# Shaping a minibinder for a LuxR-type protein

The target was an HTH luxR-type domain-containing protein from Phyllobacteriaceae: MARFDSNFHDVTEDIHAVASPADAADLLNTIVKSYGLETAAFLTVRPVYEEPSKPFYVTTYSPDWVKRYIEKDFFDIDPVLRYGLRAVKLVDWKEIDLSDKPVRTFFGEAREHGVGKHGVTFPVRGVDGDRGILTVTSNENAAAWQTFLKSEVRDFQHLAGEFHNAIGRIQGRLRHPTVCSDREIECLKWYARGEKVKRTAEILSLSPRTVRFHLDLARAKLGAKSLAHAVAIAAERGLFFQRLF

The starting design was a 70-residue minibinder: MTRIFKISDDMYLVAEIFPNENGKPKYAILLRKNGNIVMFQPGDADDYEDELEYFLEMLESLGFDYEEIL

Predicted structure:
């Protein structure tokens, strides 16, 4: 069968070779064809405290659906995004609450523009606080859709992570690790806990001047406009987990 | 208003204004390939110049040349 003749390993290798958004979209189209799906899309959203914080889409959607989506400002009401960006496990679209009229209108317009009637969304959380979702849709009957869910969702959750890494590489996020020193992170961590410079200095056996120096250097290395901003960036990037003590 | 950056014979970065039924006009940055939209990022008119610069810098970092044609 053409769908099962596709090697999951081969798709994973193709993701590693993705070098542009166009390459990523081409791979999504290949996945749609290989699995008998209707559409696929990958969305990533940057951390709130790092600019820019706009959604970034790579899709197989028709140009008409993309234009309609933007014109109607559907990003603000899209239930797939609301559930998917907050989820830690896949979101089967059948479980999305349809009691709101705007939600029903959204899905109605999506179907009119070629989005499948069945869908599943695979969330990913990035190491730097960014979030991503991979969505695939189908017009197959309910039995065929249940077969897909049973056999493919584990592989698709893995693909979602691989797409997230590929898009992060394209956007340069994976090649911008922090260079904050251990002492800089320690000082920032105590500041984030609400400690004053004098108390932090006592805790770490440093002078207050040395603590202020480390805090200012951490702020500068993180590209922050203030220490509060630096704390927000460090927390989103998980830098405080590197220093559990 | 629309600005178009040719990357190749079949690929363009497009900065385009879309009407917004619920508010201020929206800008979108789109990557078009062979008549399809393969990537897009919507944004507010206030962010237009910064967002366009970001995407042009992304193209440069990926090794693409481009020329504004509109």
């Amino acid at each position: 069968m053409a769908r099962f003749d596709s090697n999951f390993h081969d798709v994973t290798e193709d993701i590693h070779a993705v070098a542009s958004p166009a390459d990523a979209a081409d791979l999504l189209n290949t996945i749609v064809k290989s699995y008998g799906l209707e559409t696929a899309a990958f969305l990533t959203v940057r951390p709130v405290y790092e600019e820019p914080s706009k959604p970034f889409y790579v899709t197989t959607y028709s140009p008409d659906w993309v234009k309609r989506y933007i014109e109607k400002d559907f990003f603000d009401i899209d239930p797939v995004l609301r559930y998917g960006l907050r989820a830690v496990k896949l979101v089967d679209w059948k479980e999305i609450d349809l009691s709101d009229k705007p939600v029903r209108t959204f899905f109605g317009e999506a179907r009119e523009h070629g989005v499948g009637k069945h869908g599943v969304t695979f969330p990913v959380r990035g190491v730097d606080g960014d979030r991503g979702i991979l969505t695939v849709t189908s017009n197959e009957n309910a039995a065929a859709w249940q077969t897909f869910l049973k056999s493919e969702v584990r592989d698709f959750q893995h693909l979602a992570g691989e797409f997230h890494n590929a898009i992060g590489r394209i956007q340069g996020r994976l090649r911008h690790p922090t260079v904050c020193s251990d002492r800089e992170i320690e000082c920032l961590k105590w500041y984030a806990r609400g400690e004053k410079v004098k108390r932090t200095a006592e805790i770490l056996s440093l002078s207050p001047r040395t603590v202020r120096f480390h805090l200012d250097l951490a702020r500068a290395k993180l590209g922050a406009k203030s220490l509060a901003h630096a704390v927000a960036i460090a927390a989103e990037r998980g830098l405080f987990f590197q220093r559990l003590f | 208003m629309t600005r178009i950056f040719k990357i190749s014979d079949d690929m363009y970065l497009v900065a385009e204004i879309f009407p917004n039924e619920n508010g201020k006009p929206k800008y979108a940055i789109l990557l078009r390939k062979n008549g399809n939209i393969v990537m897009f990022q919507p944004g507010d008119a206030d962010d237009y110049e910064d967002e366009l610069e970001y995407f042009l810098e992304m193209l440069e970092s990926l090794g693409f040349d481009y020329e504004e044609i509109l």

The site centred on the target's strand from Phe56 to Thr59 and the helix carrying Val66, Tyr69 and Ile70, with Pro21, Ala22 and Ile170 nearby. The binder's fourth strand paired with that target strand. All structures and binding effects described here were computed, and none was measured.

## 1. F18L, K26H, V38T and E51S

Binder Phe18 had rested on target Ile70, Lys26 had formed a salt bridge with Asp73, Val38 had touched Ala22 and Ala25, and Glu51 had met Pro52.

Predicted affinity decreased sharply from that of the starting design, which remained the running best. Leu18 lost Ile70, His26 offered Asp73 a hydrogen bond in place of the salt bridge, and Thr38 lost Ala22. These losses may have added up.

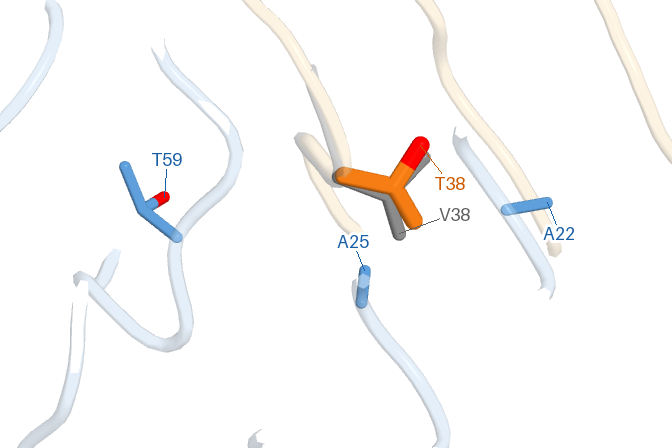
V38T is shown with target Ala22, Ala25 and Thr59, with the old side chain gray, the new one orange and target residues blue. Dashes in these pictures mark polar contacts in a single prediction; the text counts only contacts that most of the models share.

## 2. V38T, F40L and D47H

Binder Val38 had touched target Ala22 and Ala25, Phe40 had lain against Tyr57, Thr59, Val66 and Ile70, and Asp47 had paired with Lys54.

The combination was predicted to be very harmful. Leu40 kept the backbone hydrogen bond to Tyr57 but missed Thr59, Thr38 again lost Ala22, and His47 gave up the salt bridge. Leucine may have filled the space less well than a ring.

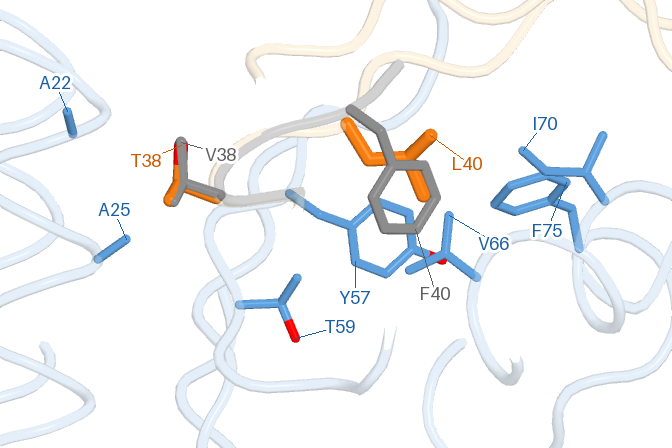
F40L and V38T are shown with target Ala22, Ala25, Tyr57, Thr59, Val66 and Ile70.

## 3. F18M, F40Q, D44E and M58Y

Binder Phe18 and Phe40 had shared target Ile70, Asp44 had paired with Lys54, and Met58, in the binder's helix, had touched Ile170.

Predicted affinity fell steeply, and the binder could not be placed reliably. Putting polar glutamine against a largely hydrophobic patch was one plausible cause.

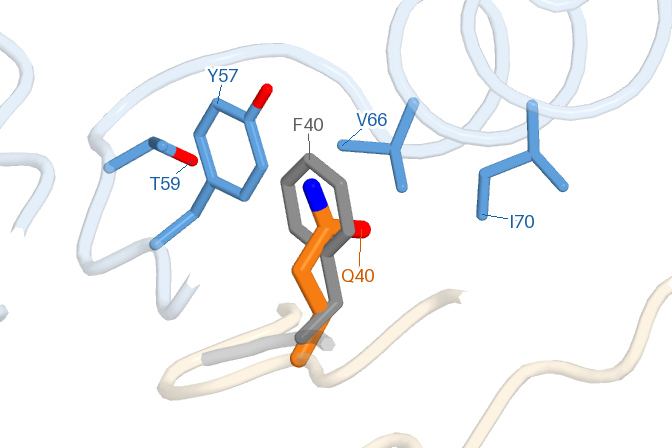
F40Q is overlaid on the earlier pose, with target Tyr57, Thr59, Val66 and Ile70.

## 4. F18M, N20L and F40Y

Both binder phenylalanines had contacted target Ile70, while Asn20 had only grazed Glu71 and Asp73.

These replacements were predicted to be very harmful, and the binding geometry became uncertain. Tyrosine's hydroxyl may have fitted poorly at position 40, though losing the ring at 18 could also have mattered.

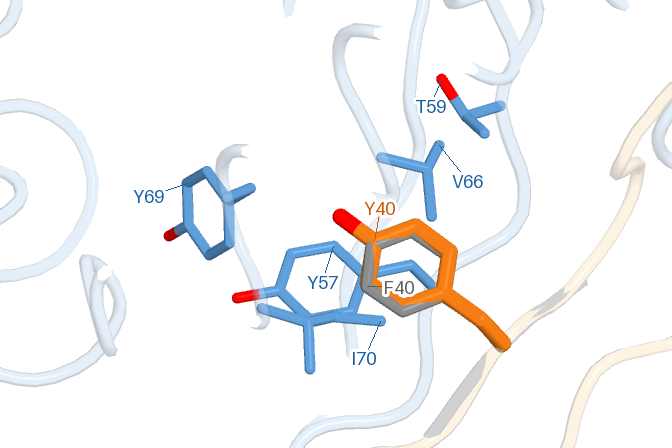
F40Y is shown with target Tyr57, Thr59, Val66, Tyr69 and Ile70.

## 5. R32F, Y54F and L62F

Binder Arg32 had sat near the like charge of target Lys67, Tyr54 had touched Arg46, and Leu62 had touched Ile170.

A large decrease in predicted affinity followed. Without a dependable model of the complex, contacts could not explain it.

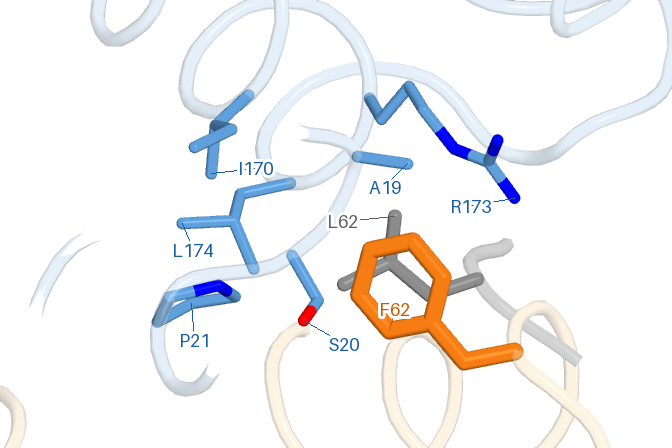
L62F is shown with target Ser20, Pro21, Ile170 and Leu174.

## 6. E21R, R32W and P42F

Binder Glu21 had formed salt bridges with target Arg68 and Lys72, Arg32 had faced Lys67, and Pro42 had touched Pro55.

Predicted affinity increased, and this design became the running best. Phe42 reached Tyr57, Tyr69, Ile70 and Phe75, while Trp32 lay against Pro63 and Lys67. Covering this aromatic cluster and removing a charge repulsion probably outweighed the salt bridges lost at position 21.

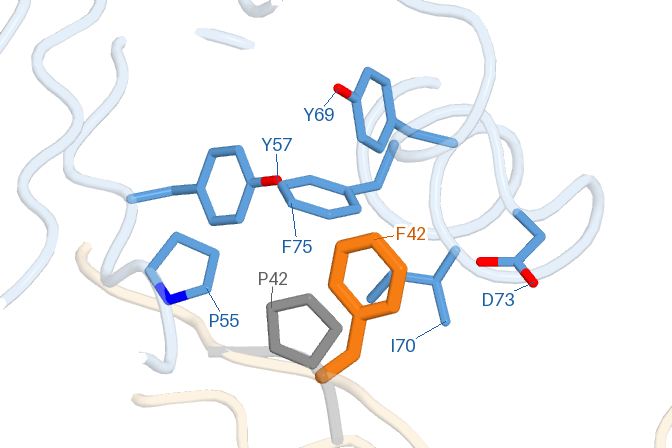
P42F is shown with target Pro55, Tyr57, Tyr69, Ile70 and Phe75.

## 7. N22Y, Q41T and F42L

Binder Asn22 had lacked a lasting partner, Gln41 had touched target Lys54 and Phe56, and Phe42 had occupied the aromatic cluster.

The set was predicted to be helpful and was carried forward. Thr41 hydrogen-bonded to the backbone of Pro55, and binder Asn20 to Asp73. Leu42 touched Pro55, Tyr69 and Phe75, while Tyr22 stayed free. The new hydrogen bonds may have offset the smaller side chain at 42.

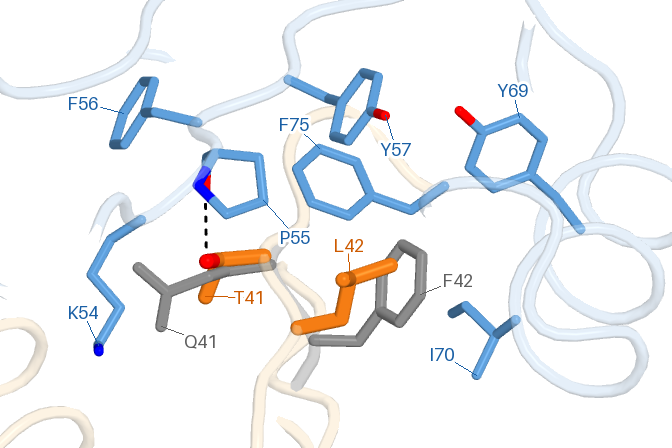
F42L and Q41T are shown with target Lys54, Pro55, Phe56, Tyr69 and Phe75.

## 8. L30M, K33H and L42F

Binder Leu30 had brushed target Val66 and Ile70, Lys33 had brushed Ala22 and Asp26, and Leu42 had touched Pro55, Tyr69 and Phe75.

Predicted affinity was essentially unchanged, so design 7 stayed the running best. Phe42 regained Tyr57 and Ile70, His33 met Ala22, and Met30 had no stable partner. The added contacts brought no evident benefit.

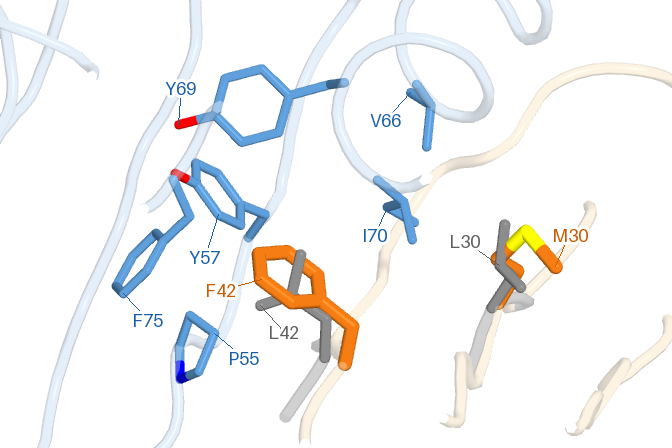
L42F and L30M are shown with target Pro55, Tyr57, Val66, Tyr69, Ile70 and Phe75.

## 9. F40Q, F55Y and M58R

Binder Phe40 had touched target Tyr57 and Val66. Phe55 and Met58 had shared Phe56, with Met58 also reaching Ile170.

Predicted affinity dropped greatly, and no trustworthy arrangement emerged. Each replacement added polarity at a hydrophobic contact, where shedding water was likely costly.

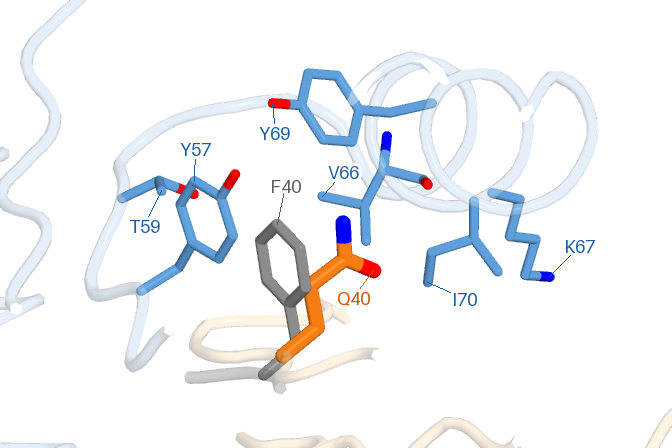
F40Q is overlaid on the earlier pose, with target Tyr57, Thr59, Val66 and Ile70.

## 10. F18I, L30K, D47N and L62S

Binder Phe18 had rested on target Ile70, which Leu30 had skimmed. Asp47 had paired with Lys54, and Leu62 had touched Ile170.

Together they were predicted to be harmful. Ile18 hardly reached Ile70, neutral Asn47 lost the salt bridge, and Ser62 met Ser20 instead of Ile170. Poorer coverage of the target's isoleucines may have contributed.

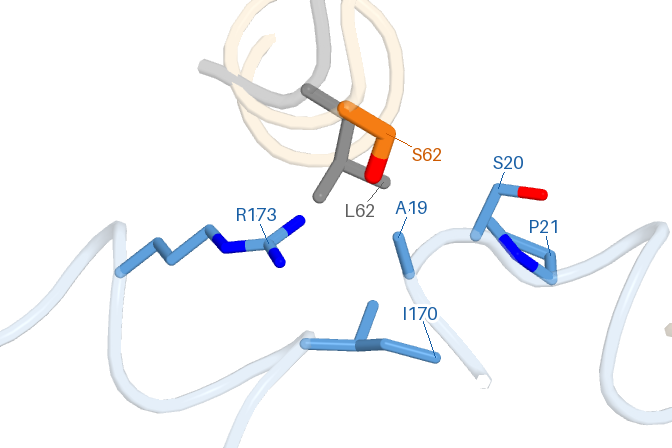
L62S is shown with target Ala19, Ser20, Pro21 and Ile170.

## 11. Y27E, L42F and Y54L

Binder Tyr27 had lightly touched target Lys54, Leu42 had met Pro55, Tyr69 and Phe75, and Tyr54 had grazed Arg46 and Gln171.

Predicted affinity decreased. Phe42 reached the aromatic cluster, but Leu54 left the target, and the bonds from binder Asn20 to Asp73 and Glu51 to Arg46 disappeared. Since design 8 had tolerated L42F, the other replacements were likelier causes.

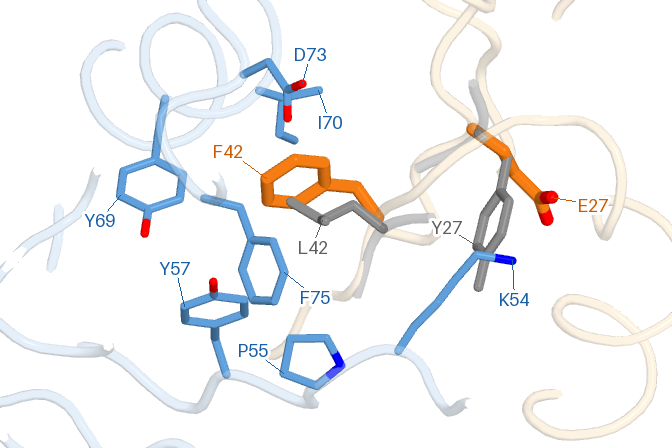
L42F and Y27E are shown with target Lys54, Tyr57, Tyr69, Ile70 and Phe75.

## 12. M11E, R21A, L42F and F55I

Binder Met11 had skimmed target Ala22, and Arg21 had skimmed Lys72 and Asp73. Leu42 had touched Pro55, Tyr69 and Phe75, and Phe55 had met Phe56.

This time predicted affinity increased, giving a new running best. Ala21 made a backbone hydrogen bond with Glu71, Phe42 added Tyr57 and Ile70, and Ile55 kept Phe56. Glu11 remained peripheral, and binder Lys26 paired with Asp73 again. Given the mixed history of L42F, a closer fit of the loop at 21 was a plausible contributor.

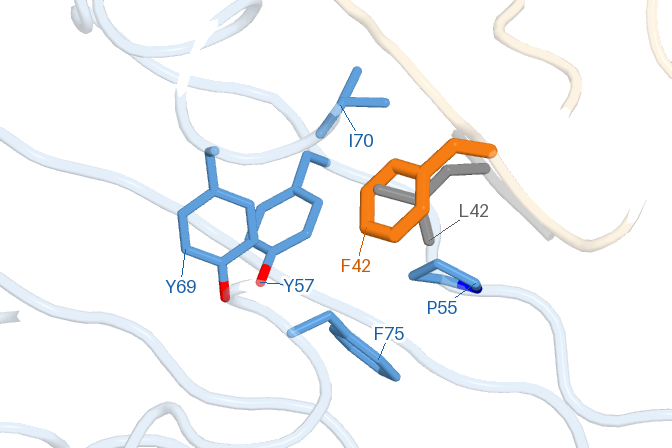
L42F is shown with target Pro55, Tyr57, Tyr69, Ile70 and Phe75.

## 13. A21P, I37L and F42Y

Binder Ala21 had bonded to target Glu71, Ile37 had touched Pro63 and Val66, and Phe42 had spanned Pro55 and the aromatic cluster.

The replacements were predicted to be harmful. Pro21, which lacks a backbone NH, lost Glu71. Tyr42 hydrogen-bonded to Asp73 and the backbone of Phe75 but left Pro55 and Tyr57, while Leu37 kept the same partners. The new bonds apparently did not repay the losses.

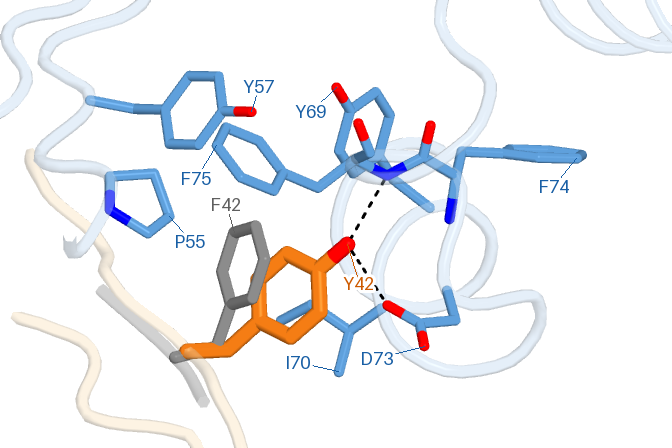
F42Y is shown with target Pro55, Tyr57, Tyr69, Ile70, Asp73 and Phe75.

## 14. F18Y, L30P, I55L and L62Q

Binder Phe18 had touched target Ile70, Leu30 had brushed Val66 and Ile70, Ile55 had met Phe56, and Leu62 had met Ile170.

Predicted affinity decreased substantially. Tyr18 kept Ile70 and Gln62 hydrogen-bonded to the backbone of Ile170, but Leu55 scarcely reached Phe56. Proline may also have disturbed the binder's third strand by removing a backbone hydrogen-bond donor.

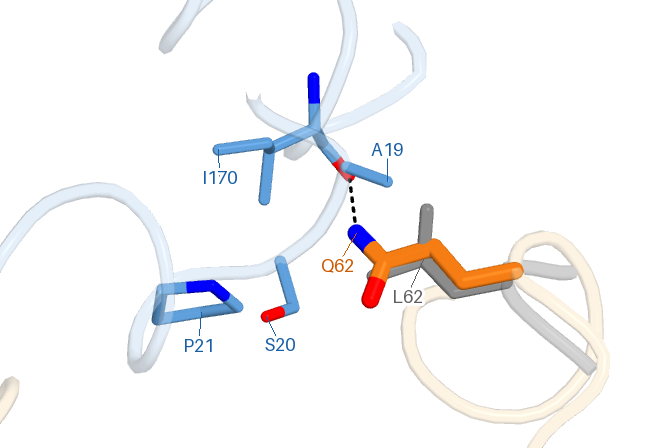
L62Q is shown with target Ala19, Ser20, Pro21 and Ile170.

## 15. N36E, V38A and L62N

Binder Asn36 had grazed target Pro63, Val38 had touched Ala22 and Ala25, and Leu62 had touched Ile170.

The changes were predicted to be harmless but offered no gain, and were not kept. Glu36 stayed marginal and Ala38 retained Ala22. Asn62 kept Ile170 and hydrogen-bonded to its backbone, suggesting that this position could accept a polar side chain.

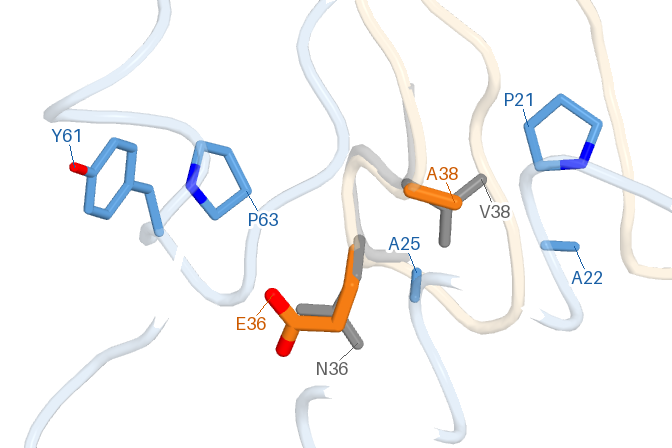
V38A and N36E are shown with target Ala22, Ala25, Tyr61 and Pro63.

## What the target wants

Design 12 was the overall best, with a confidently modelled interface and much higher predicted affinity than the start. It carried M11E, E21A, N22Y, R32W, Q41T, P42F and F55I.

Its sequence was: MTRIFKISDDEYLVAEIFPNAYGKPKYAILLWKNGNIVMFTFGDADDYEDELEYILEMLESLGFDYEEIL

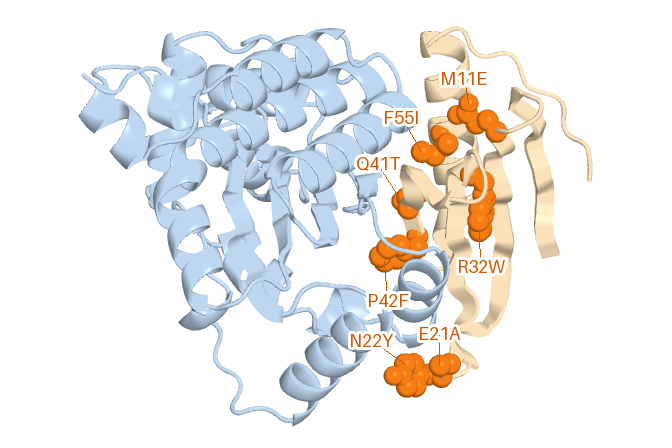
The final complex is shown with the target pale blue, the binder pale orange and the side chains changed from the start as orange spheres.

Replacements always came in groups, so lessons about single positions remained inferences. The predictions favored a hydrophobic fourth strand in the binder, with Phe40 paired to target Tyr57 and covering Val66 and Ile70, and phenylalanine or leucine at 42 against Tyr69 and Phe75. They also favored Phe18 on target Ile70, Trp32 beside Pro63 and Lys67, and nonpolar residues at 55 and 58 against Phe56. Around that core, they favored Ala21 and Thr41 bonding to the target's backbone at Glu71 and Pro55, with polar partners for Asp73.

The predictions argued against replacing binder Phe18 or Phe40, even with tyrosine, and against threonine at 38, proline at 21 or 30, and arginine or tyrosine at 58.